# Nanobody replacements against Shewanella FliT

The target is FliT, the flagella biosynthesis chaperone for FliD, from Shewanella.

Target sequence, possibly a single domain: MHHSQINTQNVVSTLDSLNEQMNEIIRQVTTLSIDNENIDFLVLKLQEFVGQRQLLLEALVADEQFVDRDYLQLQFSLTQACTEKANVFLLDRQALLHAGSNSQRHINVYKSIDANR

Starting nanobody, numbered sequentially along the chain: EVQLVESGGGLVQAGGSLRLSCAASGRSIRSYAIGWFRQAPGKERTFVARIIIIVDATYYADSVKGRFTISRDNAKNTVYLQMNSLKPEDTAIYYCAADNYDLFFEAKTYWGQGTQVTVSS

Here is the predicted structure of the unmutated complex.
């Protein structure tokens, strides 16, 4: 895949904004009752922010002109922290939804990012 | 989950132009990287162009760079592929694809059904 020229300052600024919004959503979902009516909306917003964040990180990693490796390491650590908090909440919510339906949730474990396909 | 519908394909003479549309529903395209892939008869599906919507980062296969332009209209929730200077080698079914990550940080790809482009010599 031919890498396009990107404005890395815009990408970093957008990532920082997404990190702040994700932290606030995680705080809200971890302090609200699991049956709160706003939880579904917050989970959807969290999924939007997670998806956008990961796409931008891929772009920075692929950009040969972006050399701030400490920033990337920080983002990796933040990803790990977010993943741990999100997994606890999502597994608890999956158990609640599964008890209320016959649906079975699958945790997908797959390897590669298919951005070029 | 996002659903994608391609349109704008057809028959065109070599040297001509077409504009493909990828209309998304169910989710905002701002959550995705949206791309175009194509599959010629008897060949594997290959990459054409991709845009990361939230930052307007664009990517092109070498074979189409300078001739094709990917763009978006967030209000219409639609991504476009402007194809200029078309060649018979561009004949293929063109597929739109949307990529993002789920909450388990696993990549997901959603495909449209495709639109036929035929370039006659």
């Amino acid at each position: 895949m031919h890498h396009s020229q990107i404005n890395t300052q815009n990408v970093v600024s957008t990532l920082d904004s997404l990190n702040e919004q994700m932290n606030e959503i995680i705080r809200q979902v971890t302090t609200l009752s699991i049956d709160n009516e706003n939880i579904d909306f917050l989970v959807l917003k969290l999924q939007e922010f997670v998806g956008q964040r990961q796409l931008l990180l891929e772009a920075l990693v692929a950009d040969e002109q972006f050399v701030d490796r400490d920033y990337l390491q920080l983002q990796f650590s933040l990803t790990q922290a977010c993943t741990e908090k999100a997994n606890v909440f999502l597994l608890d919510r999956q158990a609640l939804l599964h008890a209320g339906s016959n649906s079975q949730r699958h945790i997908n474990v797959y390897k590669s990012i298919d951005a070029n396909r | 989950e996002v659903q994608l519908v391609e349109s704008g394909g057809g028959l065109v003479q070599a040297g001509g132009s077409l504009r493909l549309s990828c209309a998304a529903s169910g989710r905002s395209i701002r959550s995705y990287a949206i791309g175009w892939f194509r599959q010629a008869p008897g060949k594997e599906r290959t990459f054409v162009a991709r845009i990361i919507i939230i930052v307007d980062a664009t990517y092109y296969a070498d074979s189409v760079k300078g001739r094709f332009t990917i763009s978006r209209d967030n209000a219409k929730n639609t991504v476009y592929l402007q194809m200029n200077s078309l060649k018979p080698e561009d004949t293929a079914i063109y597929y739109c694809a949307a990529d993002n990550y789920d909450l388990f940080f696993e990549a997901k790809t959603y495909w449209g059904q495709g639109t036929q482009v035929t370039v006659s010599s």

The structures and binding effects here all come from computation, so they are plausible estimates rather than measurements.

## Candidate 1: Phe105Leu + Glu106Arg

Problem: How would you describe the predicted impact of Phe105Leu + Glu106Arg on binding?

Solution: Positive, most likely, and this becomes the working design. In the binder's CDR3 loop, Phe105 rests against target Val50, Gln54, Thr79 and Thr83, while the smaller leucine keeps only the threonines. Position 106 reverses charge but has no lasting target contact either way. The contacts do not explain the gain, and neither replacement can be credited alone.

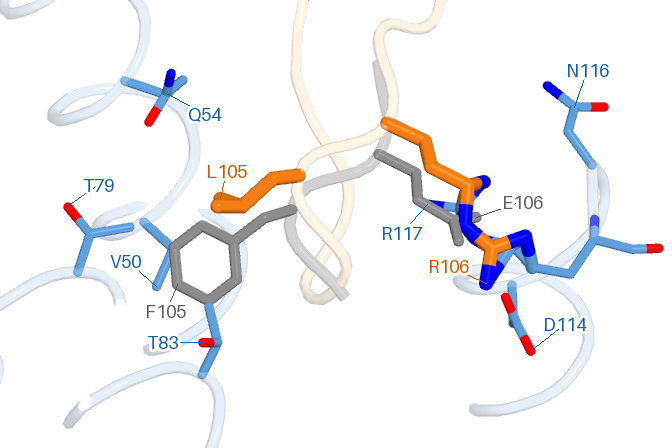
Phe105Leu + Glu106Arg with target Val50, Gln54, Thr79 and Thr83, showing old side chains in gray, new ones in orange and target residues in blue. Each close-up shows one of several predicted models, with close polar atoms joined by dashes; the text goes by what most predictions agree on, which may be fewer bonds.

## Candidate 2: Asp102Glu

Problem: Good or bad for predicted binding: Asp102Glu?

Solution: Very bad, and it is discarded. Asp102 in CDR3 only grazes target Gln47 and Val50, yet with glutamate the complex cannot be modelled reliably. The charge is unchanged, so the extra length may disturb the loop or its fit.

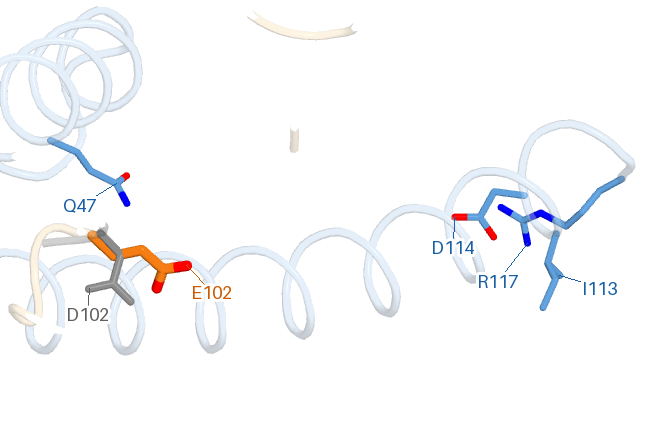
Asp102Glu with target Gln47, Asp114 and Arg117.

## Candidate 3: Asp102Glu + Phe104Met

Problem: Is Asp102Glu + Phe104Met expected to make this a weaker binder?

Solution: Yes, far weaker, so both are dropped. CDR3's Phe104 lies against target Asn87, and methionine exchanges its flat ring for a flexible chain. No dependable binding position emerges. Asp102Glu does that by itself, so we learn only that methionine does not rescue it.

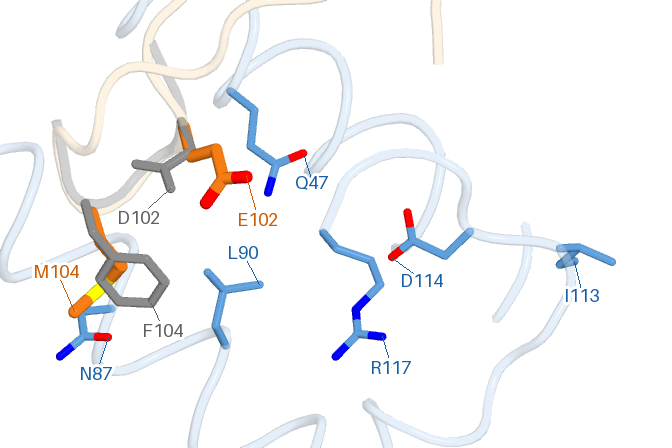
Asp102Glu + Phe104Met with target Gln47, Asn87 and Leu90.

## Candidate 4: Arg27Ser

Problem: What impact is Arg27Ser predicted to have on binding?

Solution: Negligible, most likely, and Arg27 stays. This CDR1 arginine brushes target Leu44, a touch that serine loses. Elsewhere, binder Thr58 gains a backbone hydrogen bond to target Ser4, while binder Tyr60 loses one to target His3. Position 27 appears peripheral.

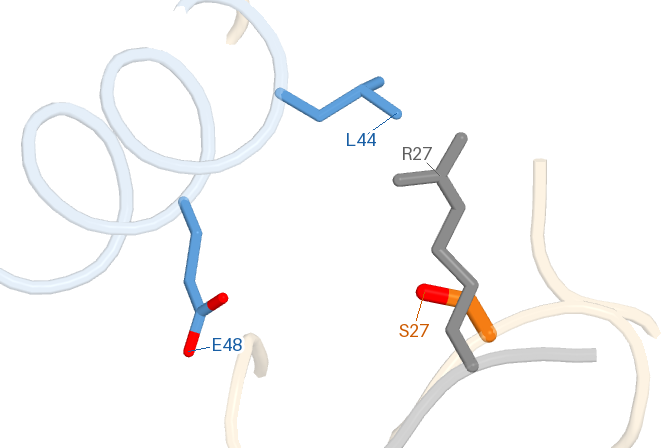
Arg27Ser with target Leu44 and Glu48.

## Candidate 5: Arg50Gln

Problem: Is Arg50Gln good or bad for modelled binding?

Solution: Very bad, and it is rejected. Arg50 in CDR2 makes only light contact with target Leu55 and Glu58, but the glutamine variant has no credible placement on the target. Glutamine is shorter and neutral, so the positive charge near Glu58 may matter more than that light contact suggests.

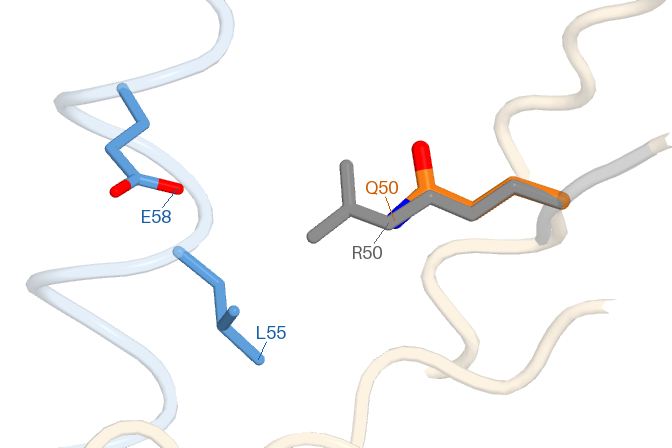
Arg50Gln, laid onto the working design's pose, with target Leu55 and Glu58.

## Candidate 6: Arg50Met

Problem: Could you tell me whether Arg50Met is predicted to weaken binding?

Solution: Yes, severely, so Arg50 remains. Methionine might suit the hydrophobic target Leu55, but it offers Glu58 no charge, and the arrangement of the complex again becomes uncertain. That polar and nonpolar substitutes both fare badly suggests a need for arginine's charge or reach.

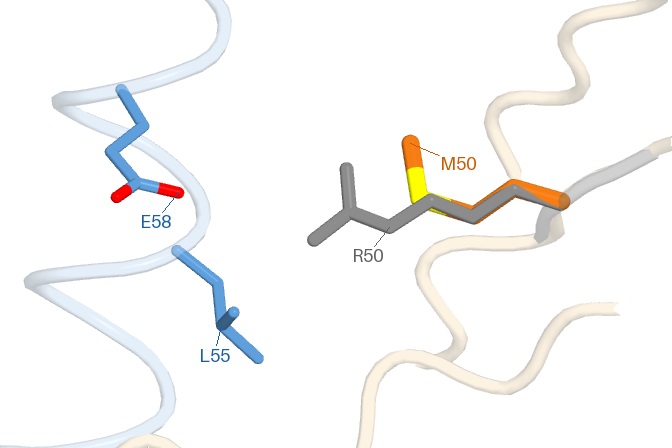
Arg50Met, superimposed on the working design's pose, with target Leu55 and Glu58.

## Candidate 7: Tyr101His

Problem: How would you describe the expected impact of Tyr101His?

Solution: Negative, most likely, and it is set aside. Tyr101 in CDR3 lies across target Gln54, Leu55 and Glu58 and hydrogen-bonds to Glu58. Histidine keeps that bond and the Gln54 contact but gives up the other packing, so the larger ring probably matters. Binder Phe47, Tyr60 and Asp62 also lose contact with the target's N-terminal tail, although binder Ala57 gains target Ile6.

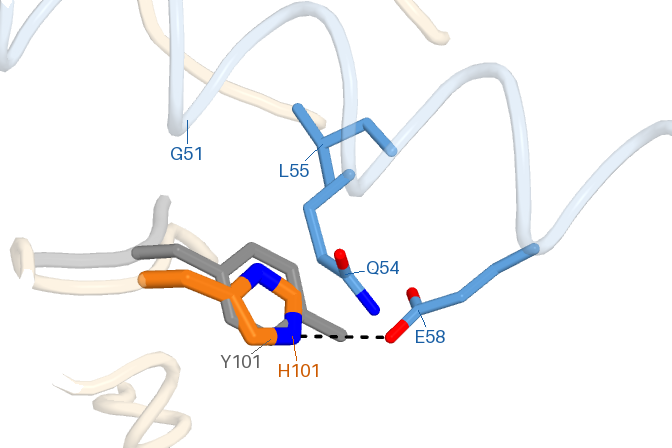
Tyr101His with target Gln54, Leu55 and Glu58.

## Candidate 8: Arg30Ser + Asp102Leu

Problem: Good or bad for computed binding: Arg30Ser + Asp102Leu?

Solution: Very bad, and neither is kept. Arg30 in CDR1 has a backbone hydrogen bond to target Gln52, and Asp102 skims target Gln47 and Val50. With the pair replaced, no trustworthy complex is found. The earlier sensitivity of position 102 makes leucine a suspect, but its effect is not isolated.

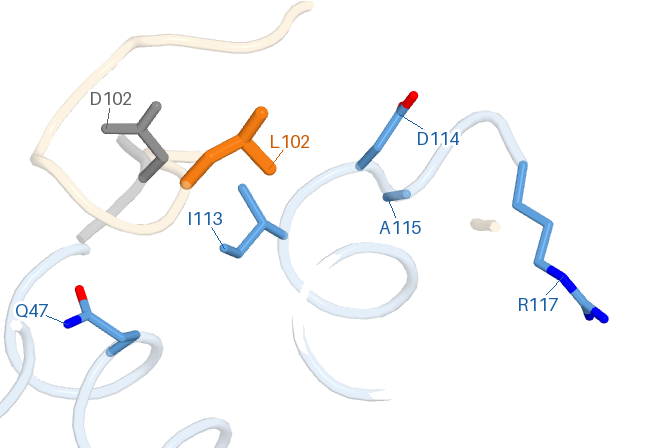
Asp102Leu with target Gln47, Asp114 and Arg117.

## Candidate 9: Ala57Thr

Problem: Does Ala57Thr make this a weaker binder in the predictions?

Solution: Not weaker, just about equivalent, so Ala57 stays. This CDR2 alanine grazes target Gln5, whereas the larger threonine settles against Ile6. Binder Val55 gains a backbone hydrogen bond to target Asn10, and binder Leu103 reaches target Ala86. Binder Thr58, Tyr60 and Lys65 lose contacts with the target's tail, which may cancel those gains.

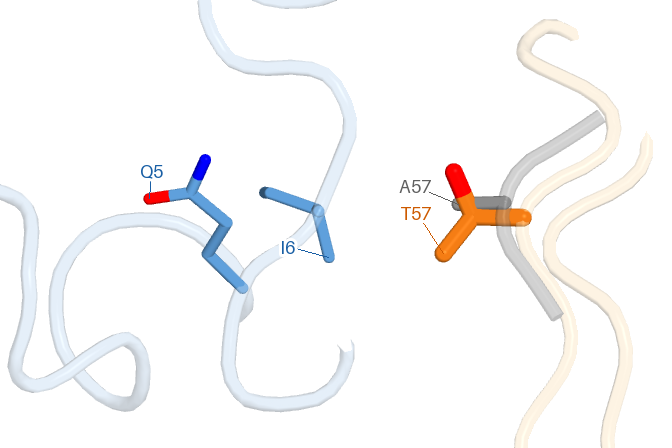
Ala57Thr with target Gln5 and Ile6.

## Candidate 10: Val55Ile

Problem: What is the predicted impact of Val55Ile on binding?

Solution: Negative, most likely, and valine is retained. Val55 in CDR2 nestles against target Val11, Thr14 and Leu56. Isoleucine loses Thr14 despite being larger, and binder Thr58 and Tyr60 lose backbone hydrogen bonds to target Gln5 and His3. The site may be too snug for an extra carbon.

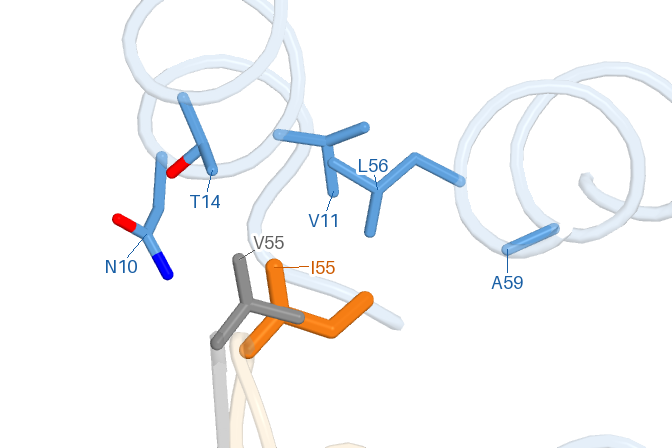
Val55Ile with target Val11, Thr14 and Leu56.

## Candidate 11: Arg30His

Problem: Is Arg30His expected to be good or bad for binding?

Solution: Neither good nor bad, and it is not adopted. The backbone hydrogen bond from this CDR1 position to target Gln52 fades to a light touch. Binder Ala57 gains target Ile6, while binder Tyr60 loses its bond to target His3. The arginine side chain seems dispensable.

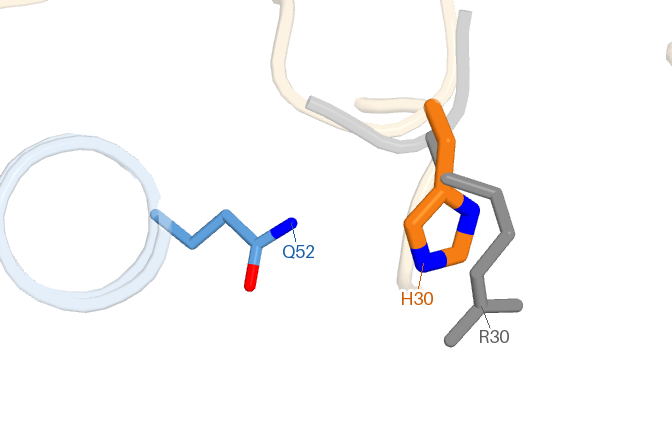
Arg30His with target Gln52.

## Candidate 12: Leu103Val

Problem: Might Leu103Val weaken the modelled binding?

Solution: Yes, a weaker binder is predicted, so leucine stays. Leu103 in CDR3 fills a largely hydrophobic patch formed by target Leu46, Gln47, Val50 and Leu90. Valine keeps only Gln47 and Leu90, and is probably too short to cover the patch.

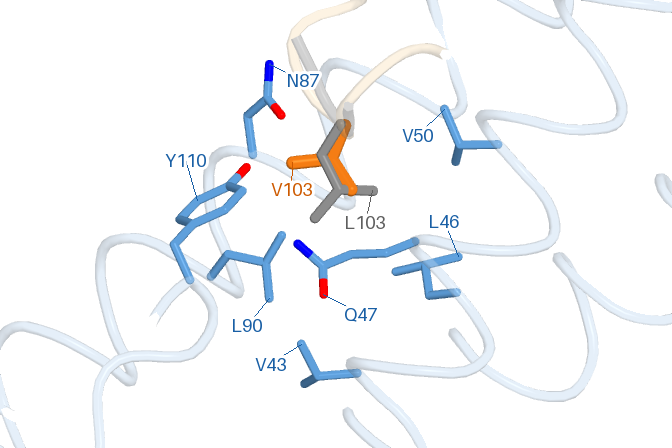
Leu103Val with target Leu46, Gln47, Val50 and Leu90.

## Candidate 13: Val55Ile + Leu105Pro

Problem: How would you describe the computed impact of Val55Ile + Leu105Pro?

Solution: Strongly negative, most likely, and both are discarded. Binder Val55 normally meets target Val11, Thr14 and Leu56, and binder Leu105 meets target Thr79 and Thr83. This variant cannot be placed with confidence. Val55Ile alone is less damaging, so proline probably adds harm, perhaps by constraining the CDR3 backbone.

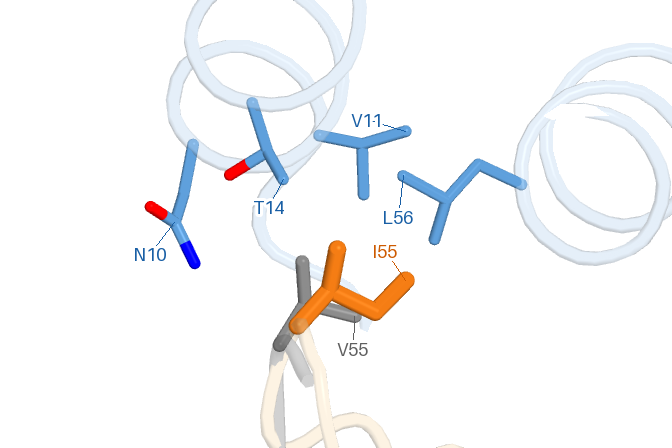
Val55Ile, with the variant laid onto the working design's pose, beside target Val11, Thr14 and Leu56.

## Candidate 14: Asn100Asp + Lys108Tyr

Problem: Good or bad for predicted binding: Asn100Asp + Lys108Tyr?

Solution: Very bad, and the pair is dropped. In CDR3, Asn100 lightly touches target Gly51, Gln52 and Leu55, while Lys108 has no persistent target contact. The variant yields no reliable complex. Both replacements make the loop more negative, which may suit this surface poorly, but their effects cannot be separated.

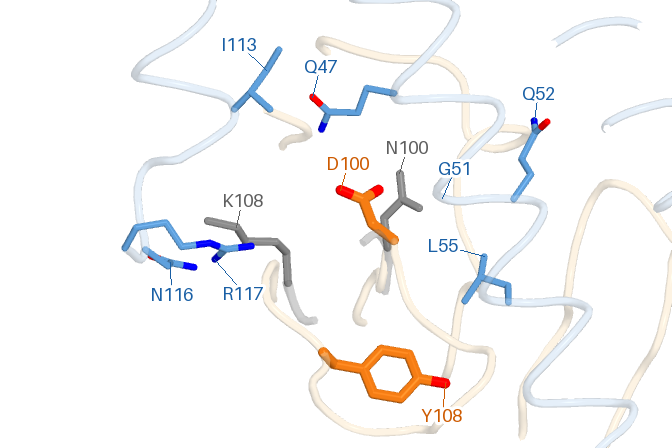
Asn100Asp + Lys108Tyr, overlaid on the working design's pose, with target Gly51, Gln52 and Leu55.

## Candidate 15: Asn100Thr

Problem: Would you expect Asn100Thr to make this a weaker binder?

Solution: Not weaker; predicted to be stronger, in fact, and it joins the working design. Of asparagine's faint contacts with target Gly51, Gln52 and Leu55, threonine retains only Gly51. Binder Ala57 gains target Ile6, but that also happens in candidates that do not improve. The contacts leave the gain unexplained, though a branched side chain might steady CDR3.

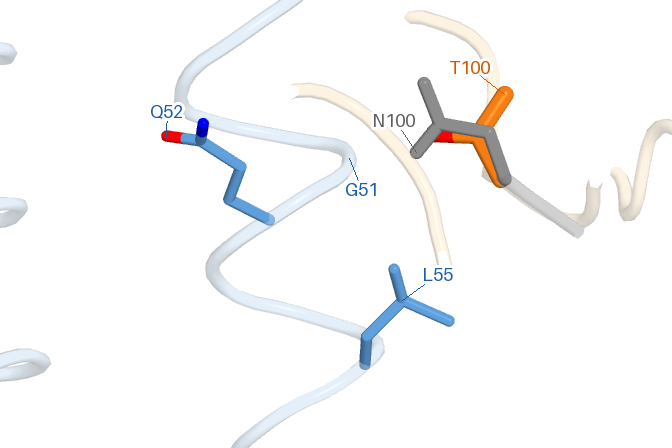
Asn100Thr with target Gly51, Gln52 and Leu55.

## Candidate 16: Ser31Ala + Ala33Tyr

Problem: What impact on binding is predicted for Ser31Ala + Ala33Tyr?

Solution: Strongly negative, most likely, so neither is carried forward. In CDR1, Ser31 brushes target Glu48, Gln52 and Leu55, and Ala33 sits against Leu55. The variant finds no convincing position on the target. Tyrosine could crowd a space that fits alanine, although losing the serine hydroxyl may also contribute.

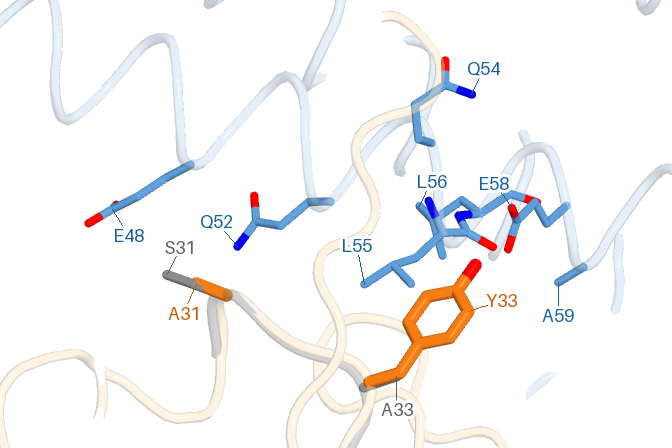
Ser31Ala + Ala33Tyr, laid onto the working design's pose, with target Glu48, Gln52 and Leu55.

## Candidate 17: Ala107Lys

Problem: Good or bad for modelled binding: Ala107Lys?

Solution: Good, and it enters the working design. Ala107 in CDR3 makes no consistent target contact, but the long, positive lysine forms a salt bridge with target Glu58, which probably explains the gain. Binder Leu103 also acquires a backbone hydrogen bond to target Asn87, while binder Ala57 lets go of target Ile6.

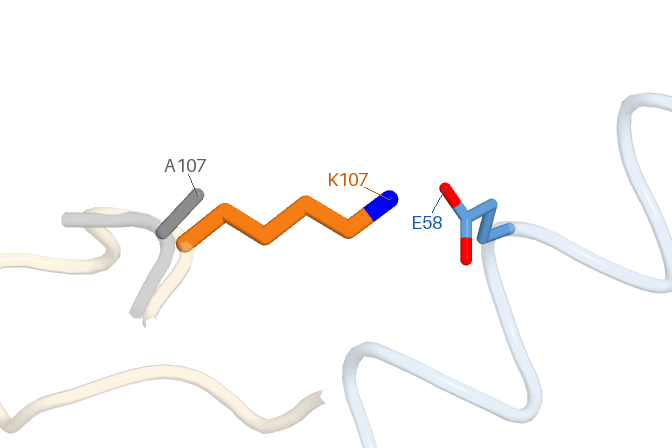
Ala107Lys with target Glu58.

## Candidate 18: Tyr59Gln

Problem: Could you tell me whether Tyr59Gln is predicted to make this a weaker binder?

Solution: Not weaker, just about equivalent, and tyrosine stays. Tyr59 in CDR2 leans on target His3, and glutamine leans on Ser4 instead. The target's tail seems to accommodate either side chain.

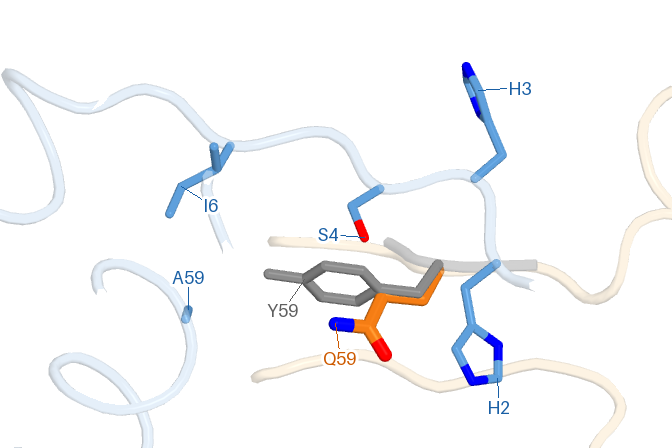
Tyr59Gln with target His3 and Ser4.

## The resulting design

The best design is candidate 17, which carries Asn100Thr + Phe105Leu + Glu106Arg + Ala107Lys, all in CDR3. It is predicted to bind far better than the starting nanobody, with a confidently modelled interface.

Final sequence: EVQLVESGGGLVQAGGSLRLSCAASGRSIRSYAIGWFRQAPGKERTFVARIIIIVDATYYADSVKGRFTISRDNAKNTVYLQMNSLKPEDTAIYYCAADTYDLFLRKKTYWGQGTQVTVSS

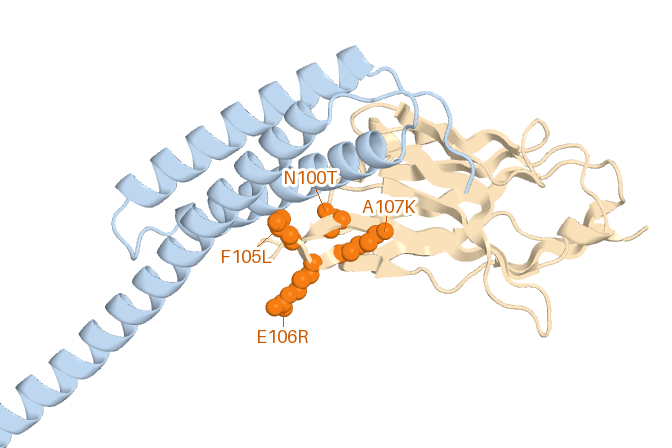
The whole final complex, with the target in pale blue, the binder in pale orange and side chains that differ from the start as orange spheres.

## What this target wants from a binder

The predictions favor closely fitted hydrophobic side chains on the target's helices. Binder Leu103 covers target Leu46, Gln47 and Val50, where valine appears too short. Binder Val55 fits target Val11, Thr14 and Leu56 better than isoleucine does. Next to it, binder Ile54 contacts target Thr14, Leu18, Gln52 and Leu56, though no candidate tests that position. Binder Phe104 and Leu105 extend the interface to target Asn87, Gln54 and Thr83.

Around target Glu58, the predictions favor positive charge and a large aromatic hydrogen-bond donor. Binder Arg50 and Lys107 both form salt bridges with it in the final complex, while Tyr101 hydrogen-bonds to it and covers target Gln54 and Leu55. Within CDR3, threonine at 100 and aspartate at 102 are preferred despite little direct contact.

The predictions argue against neutral replacements at binder position 50, histidine at 101 and even the conservative glutamate at 102. Tyrosine at 33, proline at 105 and a more negative CDR3 are also suspect, but appear only in combined replacements. Binder positions 27, 30, 57 and 59 tolerate the single replacements tried, with no clear predicted gain.